The target is the transcription factor NikR nickel binding C-terminal domain-containing protein from Candidatus Micrarchaeota.

Target sequence: MEIISVSMDKGQLAELDRIQEKLGFGSRSKLLRATIDSMLNEYNVLESRRGHTDAVFTVTHASHGADSLSRLLNEFEDVIKTEVHQHHKSICLRVLISCGDAKRVKELFSHLKRTKGIRSVQVSVL

Starting design, a 63-residue minibinder: GKIIYQVIRSIPATASKEEKFRTRQEVLAEAKEQGDNWIYIRKPDGNNNVIFYAAVYPDPDDQ

Folding the sequences together gives this model.
């Protein structure tokens, strides 16, 4: 068993404790392990794909900065077959229906995860 | 919601990335002139074309 220490600000620690109690994990460590497992499952589902891959990405982001994201997505027009972009004042939602080689789909996911201004990126691999 | 403005453009799927981006910008520019509550869709049309569509709805605060 390995023991590690992590630093968190008071706000993050309070949210961790709140979620741990509400969902019944029983400890900070159990919640953290569950969170890591969830991230690994998401990563492994797409990473395990080879050849042709169909995936749907759901992205939320702030409306300013949308043009730089649109330029990135245009570079992936070879795999993004359908894009829906809904805008309500300060928030944008994008739904990306992607079909193509797994390597390119993984590259798209990686770029989305690294893009500043994004609130969430979720992927459903078909 | 009621659509108060909409625009559609169709170009060949073989059009350059630059032409596709320009078409997107033109469609969005028209929609943004009409309001802040809009949806944009880019999709294939089954005839080797790409459809660029935008629709504008009333501001939710005005409803």
């Amino acid at each position: 068993m390995e023991i590690i220490s992590v630093s968190m600000d008071k706000g993050q620690l309070a949210e961790l404790d709140r979620i741990q109690e509400k969902l019944g994990f029983g400890s900070r460590s159990k919640l953290l392990r569950a969170t890591i497992d969830s991230m690994l499952n998401e990563y492994n589902v797409l990473e395990s794909r080879r050849g042709h891959t169909d995936a749907v990405f759901t992205v939320t982001h702030a409306s300013h900065g949308a043009d730089s994201l649109s330029r990135l997505l245009n570079e992936f027009e070879d795999v993004i077959k359908t894009e829906v972009h809904q805008h309500h004042k300060s928030i944008c939602l994008r739904v990306l229906i992607s079909c193509g080689d797994a390597k390119r789909v993984k590259e798209l996911f990686s770029h989305l995860k690294r893009t500043k201004g994004i609130r969430s990126v979720q992927v459903s691999v078909l | 919601g009621k659509i108060i403005y909409q625009v559609i453009r169709s170009i060949p799927a073989t059009a350059s990335k630059e032409e596709k981006f320009r078409t997107r910008q033109e469609v969005l520019a028209e929609a943004k002139e009409q309001g802040d509550n809009w949806i944009y869709i880019r999709k294939p049309d089954g005839n080797n074309n790409v459809i660029f569509y935008a629709a504008v709805y009333p501001d939710p605060d005005d409803q």

All structures and binding effects described here are predicted by computation, not measured in a laboratory.

What happens when the starting design receives Q25N in its first helix and K43E in its second strand? The pair is predicted to be neutral. Position 25 has no lasting contact with the target as either amide. K43 only grazes target K81 and T82, and the glutamate settles against T82, so reversing this charge seems to matter little. The starting design remains the incumbent, the best so far, on which each trial builds and against which it is judged.

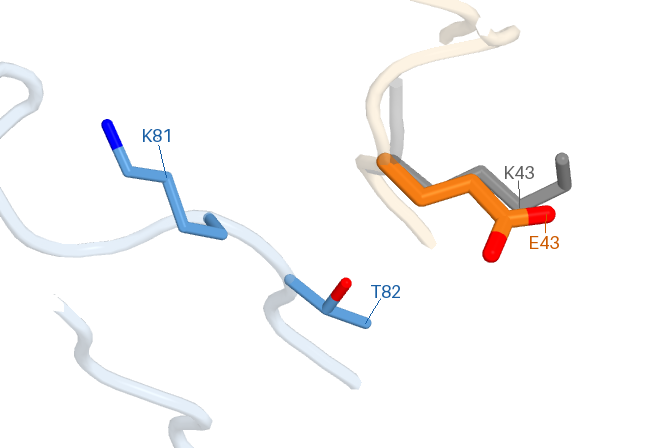
Binder K43E beside target K81 and T82, with the old side chain gray, the new one orange and target residues blue. These views use one predicted model apiece and draw its polar contacts as dashes; a bond that most other predictions lack is treated as absent in the text.

How does the binder respond to F21L and R24F, both in the first helix? It is predicted to bind worse. In the incumbent, F21 lies against S70, R71 and N74 on a target helix, and R24 hydrogen-bonds to S70. The variant cannot be placed reliably on the target. Leucine offers less surface than a ring and phenylalanine cannot replace the hydrogen bond, so either mutation could be responsible.

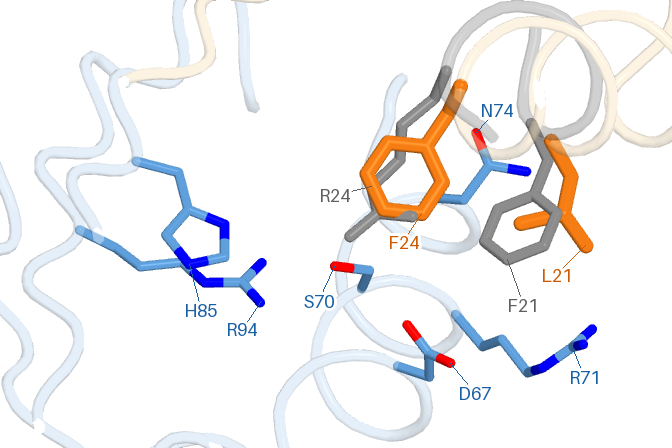
Binder R24F and F21L with target D67, S70, R71, N74, H85 and R94.

What about two exchanges between basic residues, R24K and K43R? Predicted affinity holds steady. Binder position 24 trades its hydrogen bond to target S70 for a salt bridge with E83, while staying near the like charge of R94. Position 43 still only brushes the target, and binder F21 loses touch with R71. The gains and losses may simply cancel, and the incumbent stays.

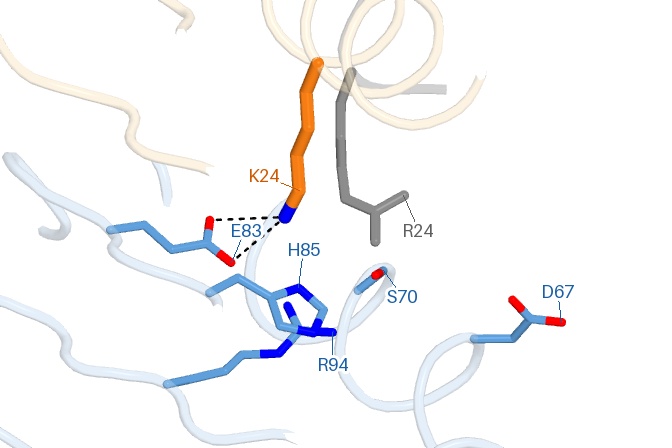
Binder R24K with target D67, S70, E83, H85 and R94.

What does K43R do alone? It is predicted to be neutral. Arginine, like lysine, merely skims target K81 and T82, so a different basic group apparently has nothing more to hold. Elsewhere, binder K17 loses its hydrogen bond to the backbone of target E75, at no evident cost.

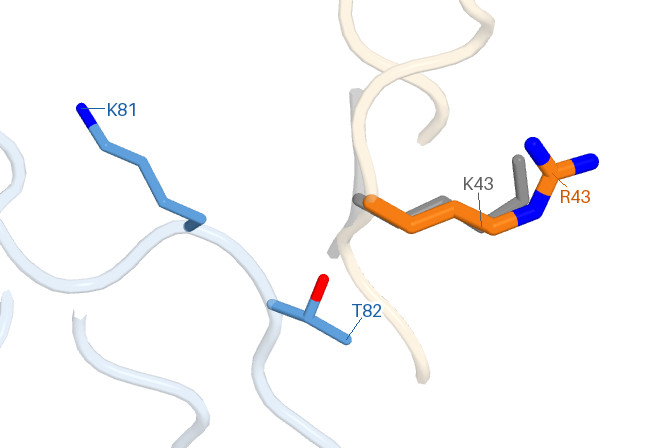
Binder K43R with target K81 and T82.

Does D59E, in the binder's C-terminal loop, make a difference? In silico it performs about as well as the incumbent. The aspartate hardly reaches target K89, whereas the longer glutamate hydrogen-bonds to H88. Binder R24 also gains a bond to target H85. Polar contacts that compete with water often yield little, which may be the case here, and the mutation is not kept.

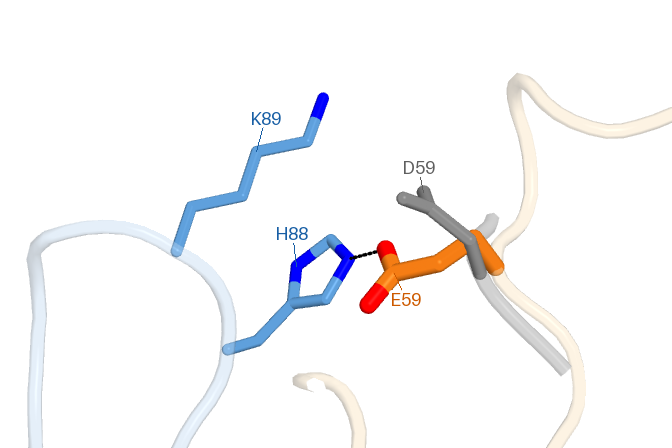
Binder D59E with target H88 and K89.

What follows from combining K17E and K20Y in the helix with I41R in the strand? Predicted affinity falls steeply, and no dependable binding arrangement emerges. In the incumbent, K17 and K20 form salt bridges with target E75 and E77, respectively, and I41 rests on V84. The mutations bring a negative charge to an acidic patch, remove a second positive charge and put arginine at a hydrophobic contact. Each is a plausible cause, but the trial cannot separate them.

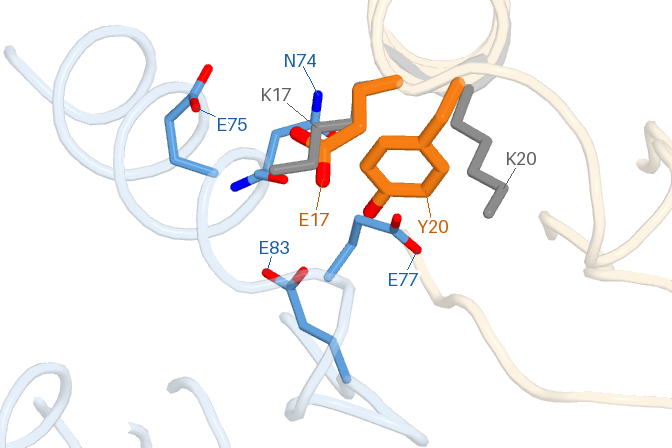
Binder K17E and K20Y, overlaid on the incumbent's pose, with target N74, E75, E77 and E83.

How does the strand mutation I39Q fare? Predicted binding is essentially unchanged. Glutamine keeps the isoleucine's contacts with target V84 and Q86 and adds a hydrogen bond to Q86, while binder D36 loses a bond to H87. The site appears to accept either a hydrophobic or a neutral polar side chain. The incumbent keeps I39.

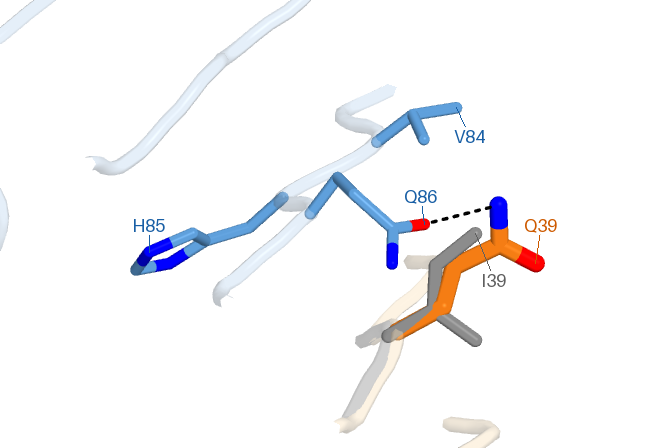
Binder I39Q with target V84, H85 and Q86.

What is the effect of Q25R together with R42I? The variant underperforms badly in silico, and its position on the target is uncertain. Binder Q25 has no stable contact to lose, but R42 pairs its backbone with target E83 and forms a salt bridge with E77. Isoleucine suits a strand but cannot supply that charge. R42I is thus the likelier cause, though the new arginine at 25 could also interfere.

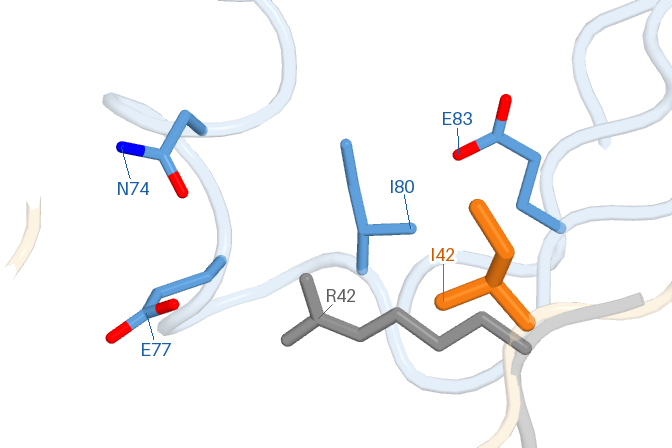
Binder R42I with target N74, E77, I80 and E83.

What does L28Y, further along the first helix, do? It is predicted to be beneficial. The leucine has no steady contact with the target, whereas tyrosine lays its ring against H85 and hydrogen-bonds to S70, H85 and R94. Its length and hydroxyl seem well matched to this polar spot, where the target's helix meets its sheet. Binder R24 gives up its bond to S70, and D36 gains backbone pairing with target K89. This design becomes the incumbent.

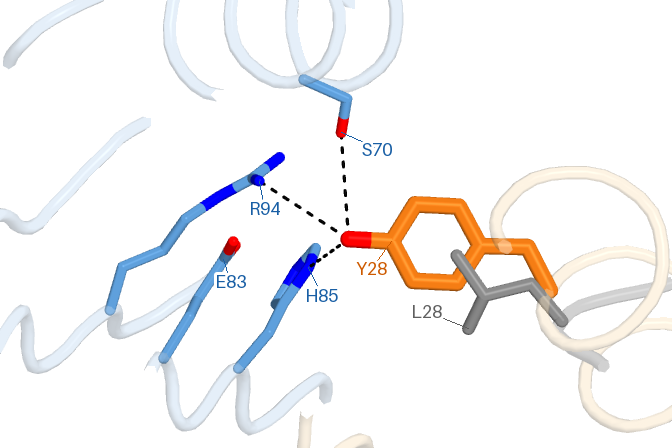
Binder L28Y with target S70, E83, H85 and R94.

How does that design respond to K20E, F21Y and R42D? It is predicted to bind much worse, with no trustworthy model of the complex. Binder K20 and R42 both form salt bridges with target E77 in the incumbent, so making both acidic probably turns attraction into repulsion. F21Y keeps a ring for the contact with target S70, R71 and N74, but its own effect is hidden among the others.

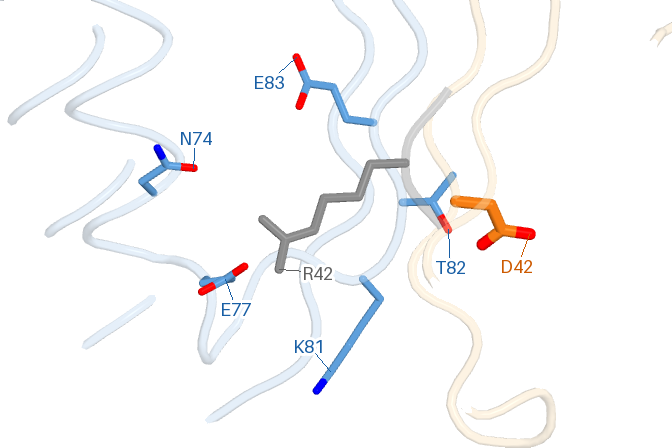
Binder R42D with target N74, E77, K81, T82 and E83.

What if F21Y comes with T23V and K43H instead? Predicted affinity rises. Binder Y21 covers target S70, R71 and N74 just as phenylalanine does, and position 23 stays out of contact. H43 replaces a glancing lysine with a ring that touches T82 and hydrogen-bonds to it, and neighboring R42 gains a bond to the backbone of target I80. The contacts point toward the histidine, but no mutation is tested alone. All three enter the incumbent. The tolerance of Y21 here also suggests that the charge reversals account for the previous trial's result.

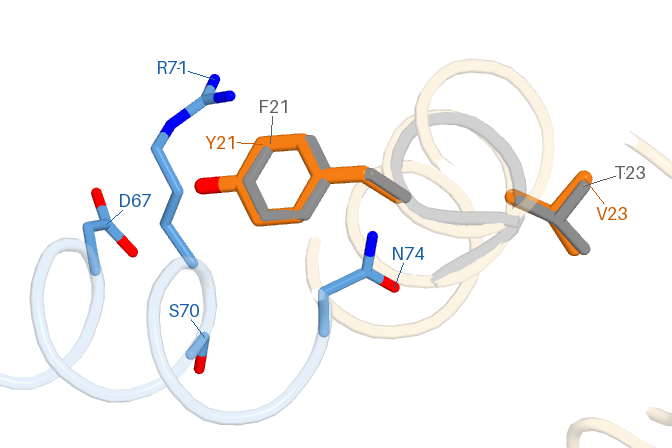
Binder F21Y and T23V with target D67, S70, R71 and N74.

What comes of R42N on its own? This mutation is predicted to be deleterious. Asparagine preserves the backbone pairing with target E83 but loses the hydrogen bond to the backbone of I80, and binder Y40 loses contact with E83. A short, neutral side chain probably lacks both the reach and the charge that suit this acidic region. R42 stays.

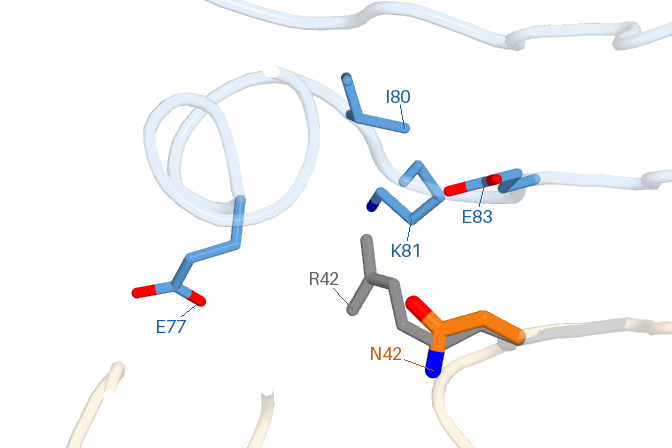
Binder R42N with target E77, I80, K81 and E83.

How do Q25G in the helix and N37D at the start of the second strand compare with the incumbent? Together they underperform in silico. Binder Q25 only skirts target D67 and S70, and glycine has no steady contact. N37 leans on target H88, while the aspartate hydrogen-bonds to it. Meanwhile binder Y28 loses its bonds to S70 and R94. Glycine may loosen the helix that carries Y28, although N37D cannot be cleared.

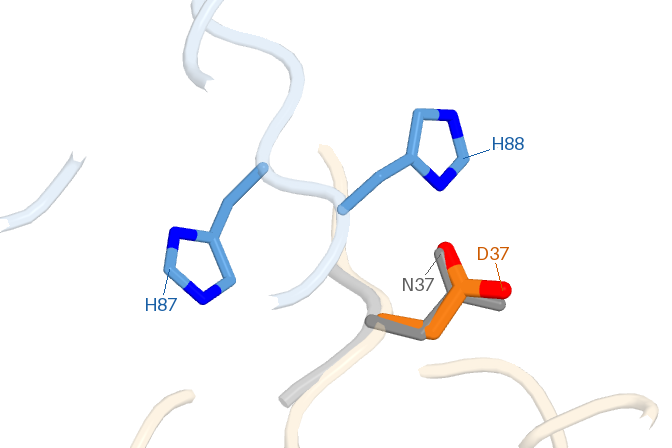
Binder N37D with target H87 and H88.

What does a large aromatic side chain do at position 42, in R42W? Predicted affinity drops sharply. Tryptophan keeps the backbone pairing with target E83 and presses against E77, I80 and E83, but the hydrogen bond to I80 disappears, as do the bonds from binder Y28 to S70 and R94. As with asparagine, losing arginine's charge and its bond to the target backbone may be what matters, and extra bulk does not compensate.

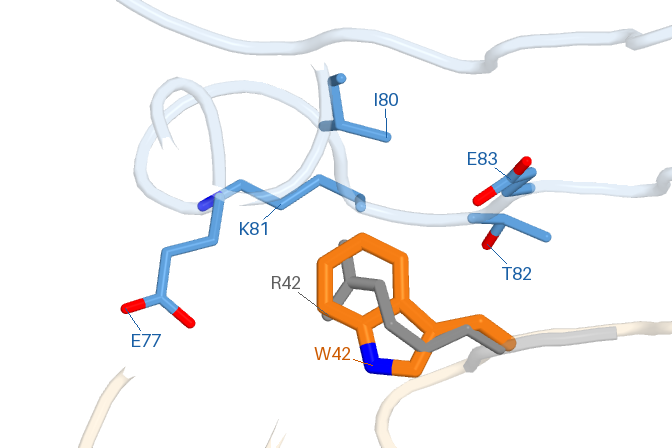
Binder R42W with target E77, I80, K81, T82 and E83.

And Y21K, back in the helix? The variant is predicted to bind far worse. The tyrosine's contacts with target S70, R71 and N74 vanish, and lysine finds no stable replacement. Binder K17, a turn away, also loses its bonds to N74 and E75. A broad ring seems to seat this end of the helix, which a flexible, positive side chain near target R71 may be unable to do.

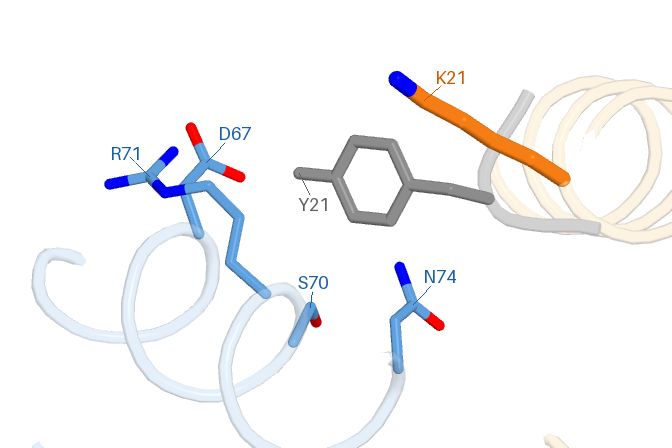
Binder Y21K with target D67, S70, R71 and N74.

What results from Y28L combined with N49Y in the third strand? The pair is predicted to be strongly deleterious. Leucine gives up the tyrosine's contacts with target S70, H85 and R94, and binder D36 parts from K89, although R24 regains its bond to S70. Position 49 makes no lasting contact either way. Since L28Y is predicted to help by itself, its reversal probably explains at least part of the loss, but N49Y may contribute.

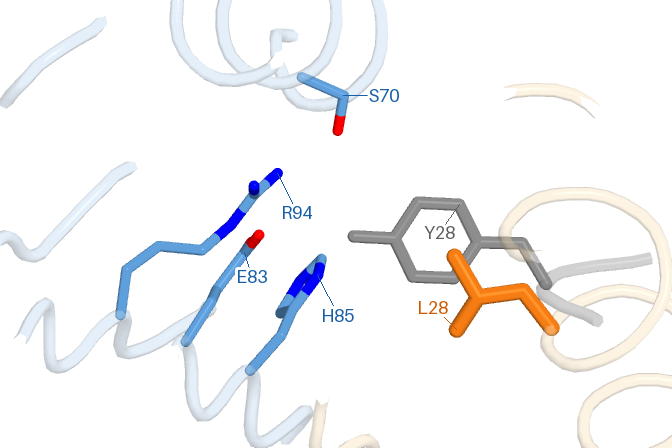
Binder Y28L with target S70, E83, H85 and R94.

How does the incumbent respond to K17Y and R24Y in the helix plus D61R in the C-terminal loop? Predicted affinity falls a long way, and the binding geometry is left unresolved. Each replaced residue forms a salt bridge in the incumbent: K17 with target E75, R24 with E83 and D61 with K89. Tyrosines cannot replace the charges, and R61 would bring like charge toward K89. The blame cannot be divided among them.

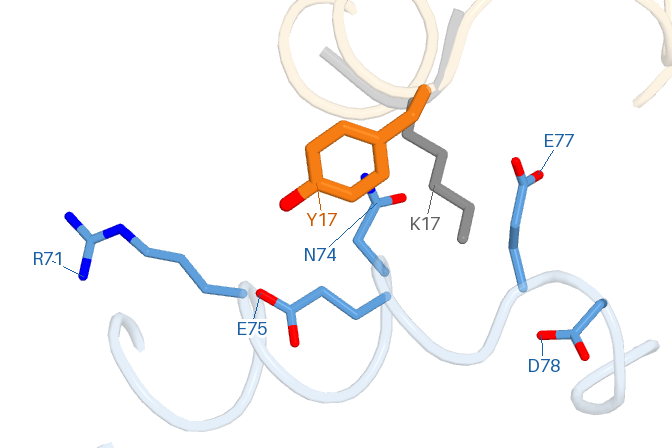
Binder K17Y with target R71, N74, E75, E77 and D78.

What happens with P44R at the end of the second strand and N48G in the following loop? The variant outperforms the incumbent in silico. Proline touches target K81 but has no backbone NH to donate. Arginine keeps the contact and pairs its backbone with K81, extending the sheet shared by the two proteins, so removing proline may matter more than adding charge. Position 48 stays off the target, though glycine could ease the turn, and neither mutation is isolated. Binder Y21 gains a backbone bond to target N74, while the K17 salt bridge to E75 and the Y28 bond to S70 are lost. Both mutations are kept.

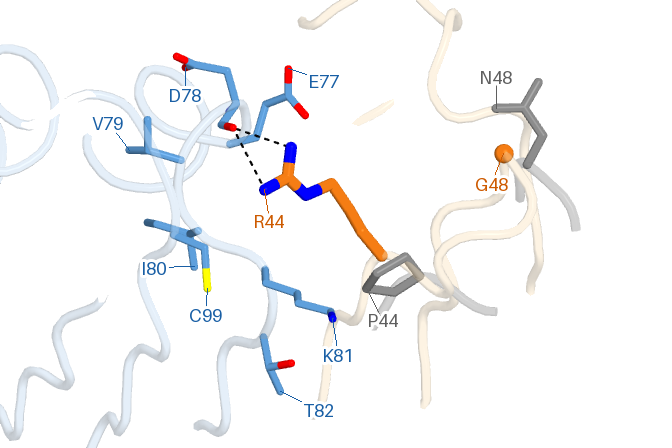
Binder P44R and N48G with target E77, D78, V79, I80, K81, T82 and C99.

This last incumbent is the best design overall. It carries F21Y, T23V, L28Y, K43H, P44R and N48G, has a confidently modelled interface and is predicted to bind far better than the start.

Final sequence: GKIIYQVIRSIPATASKEEKYRVRQEVYAEAKEQGDNWIYIRHRDGNGNVIFYAAVYPDPDDQ

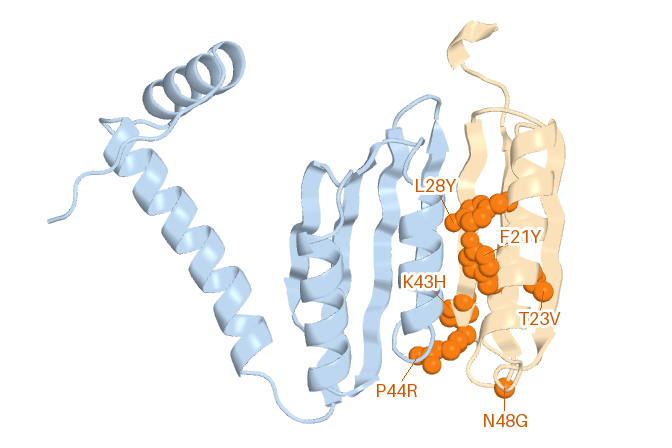
The final complex, with the target pale blue, the binder pale orange and side chains that differ from the start as orange spheres.

For this target, the predictions favor a binder strand that pairs along target residues 81 to 89, through the backbones of binder R44, R42, W38, Y40 and D36. Position 44 appears to need a residue that can donate a backbone hydrogen bond, which proline cannot. W38 and Y40 lay rings against target H85 and its neighbors, and I39 and I41 cover V84, though only position 39 is tested alone and accepts glutamine. Position 42 favors arginine over both a short amide and a bulky ring. Position 43 is permissive, with histidine able to bond to target T82.

On the binder helix, the predictions favor an aromatic ring at 21, against target S70, R71 and N74, and tyrosine at 28, reaching H85 and R94. Evidence from combined mutations also supports basic residues at 17, 20 and 24, facing the target's acidic E75, E77 and E83, and an acid at 61 beside K89. They advise against acids facing that acidic surface, lysine at 21 and, less certainly, glycine within the helix. An extra polar contact at 39 or 59 brings no predicted gain by itself.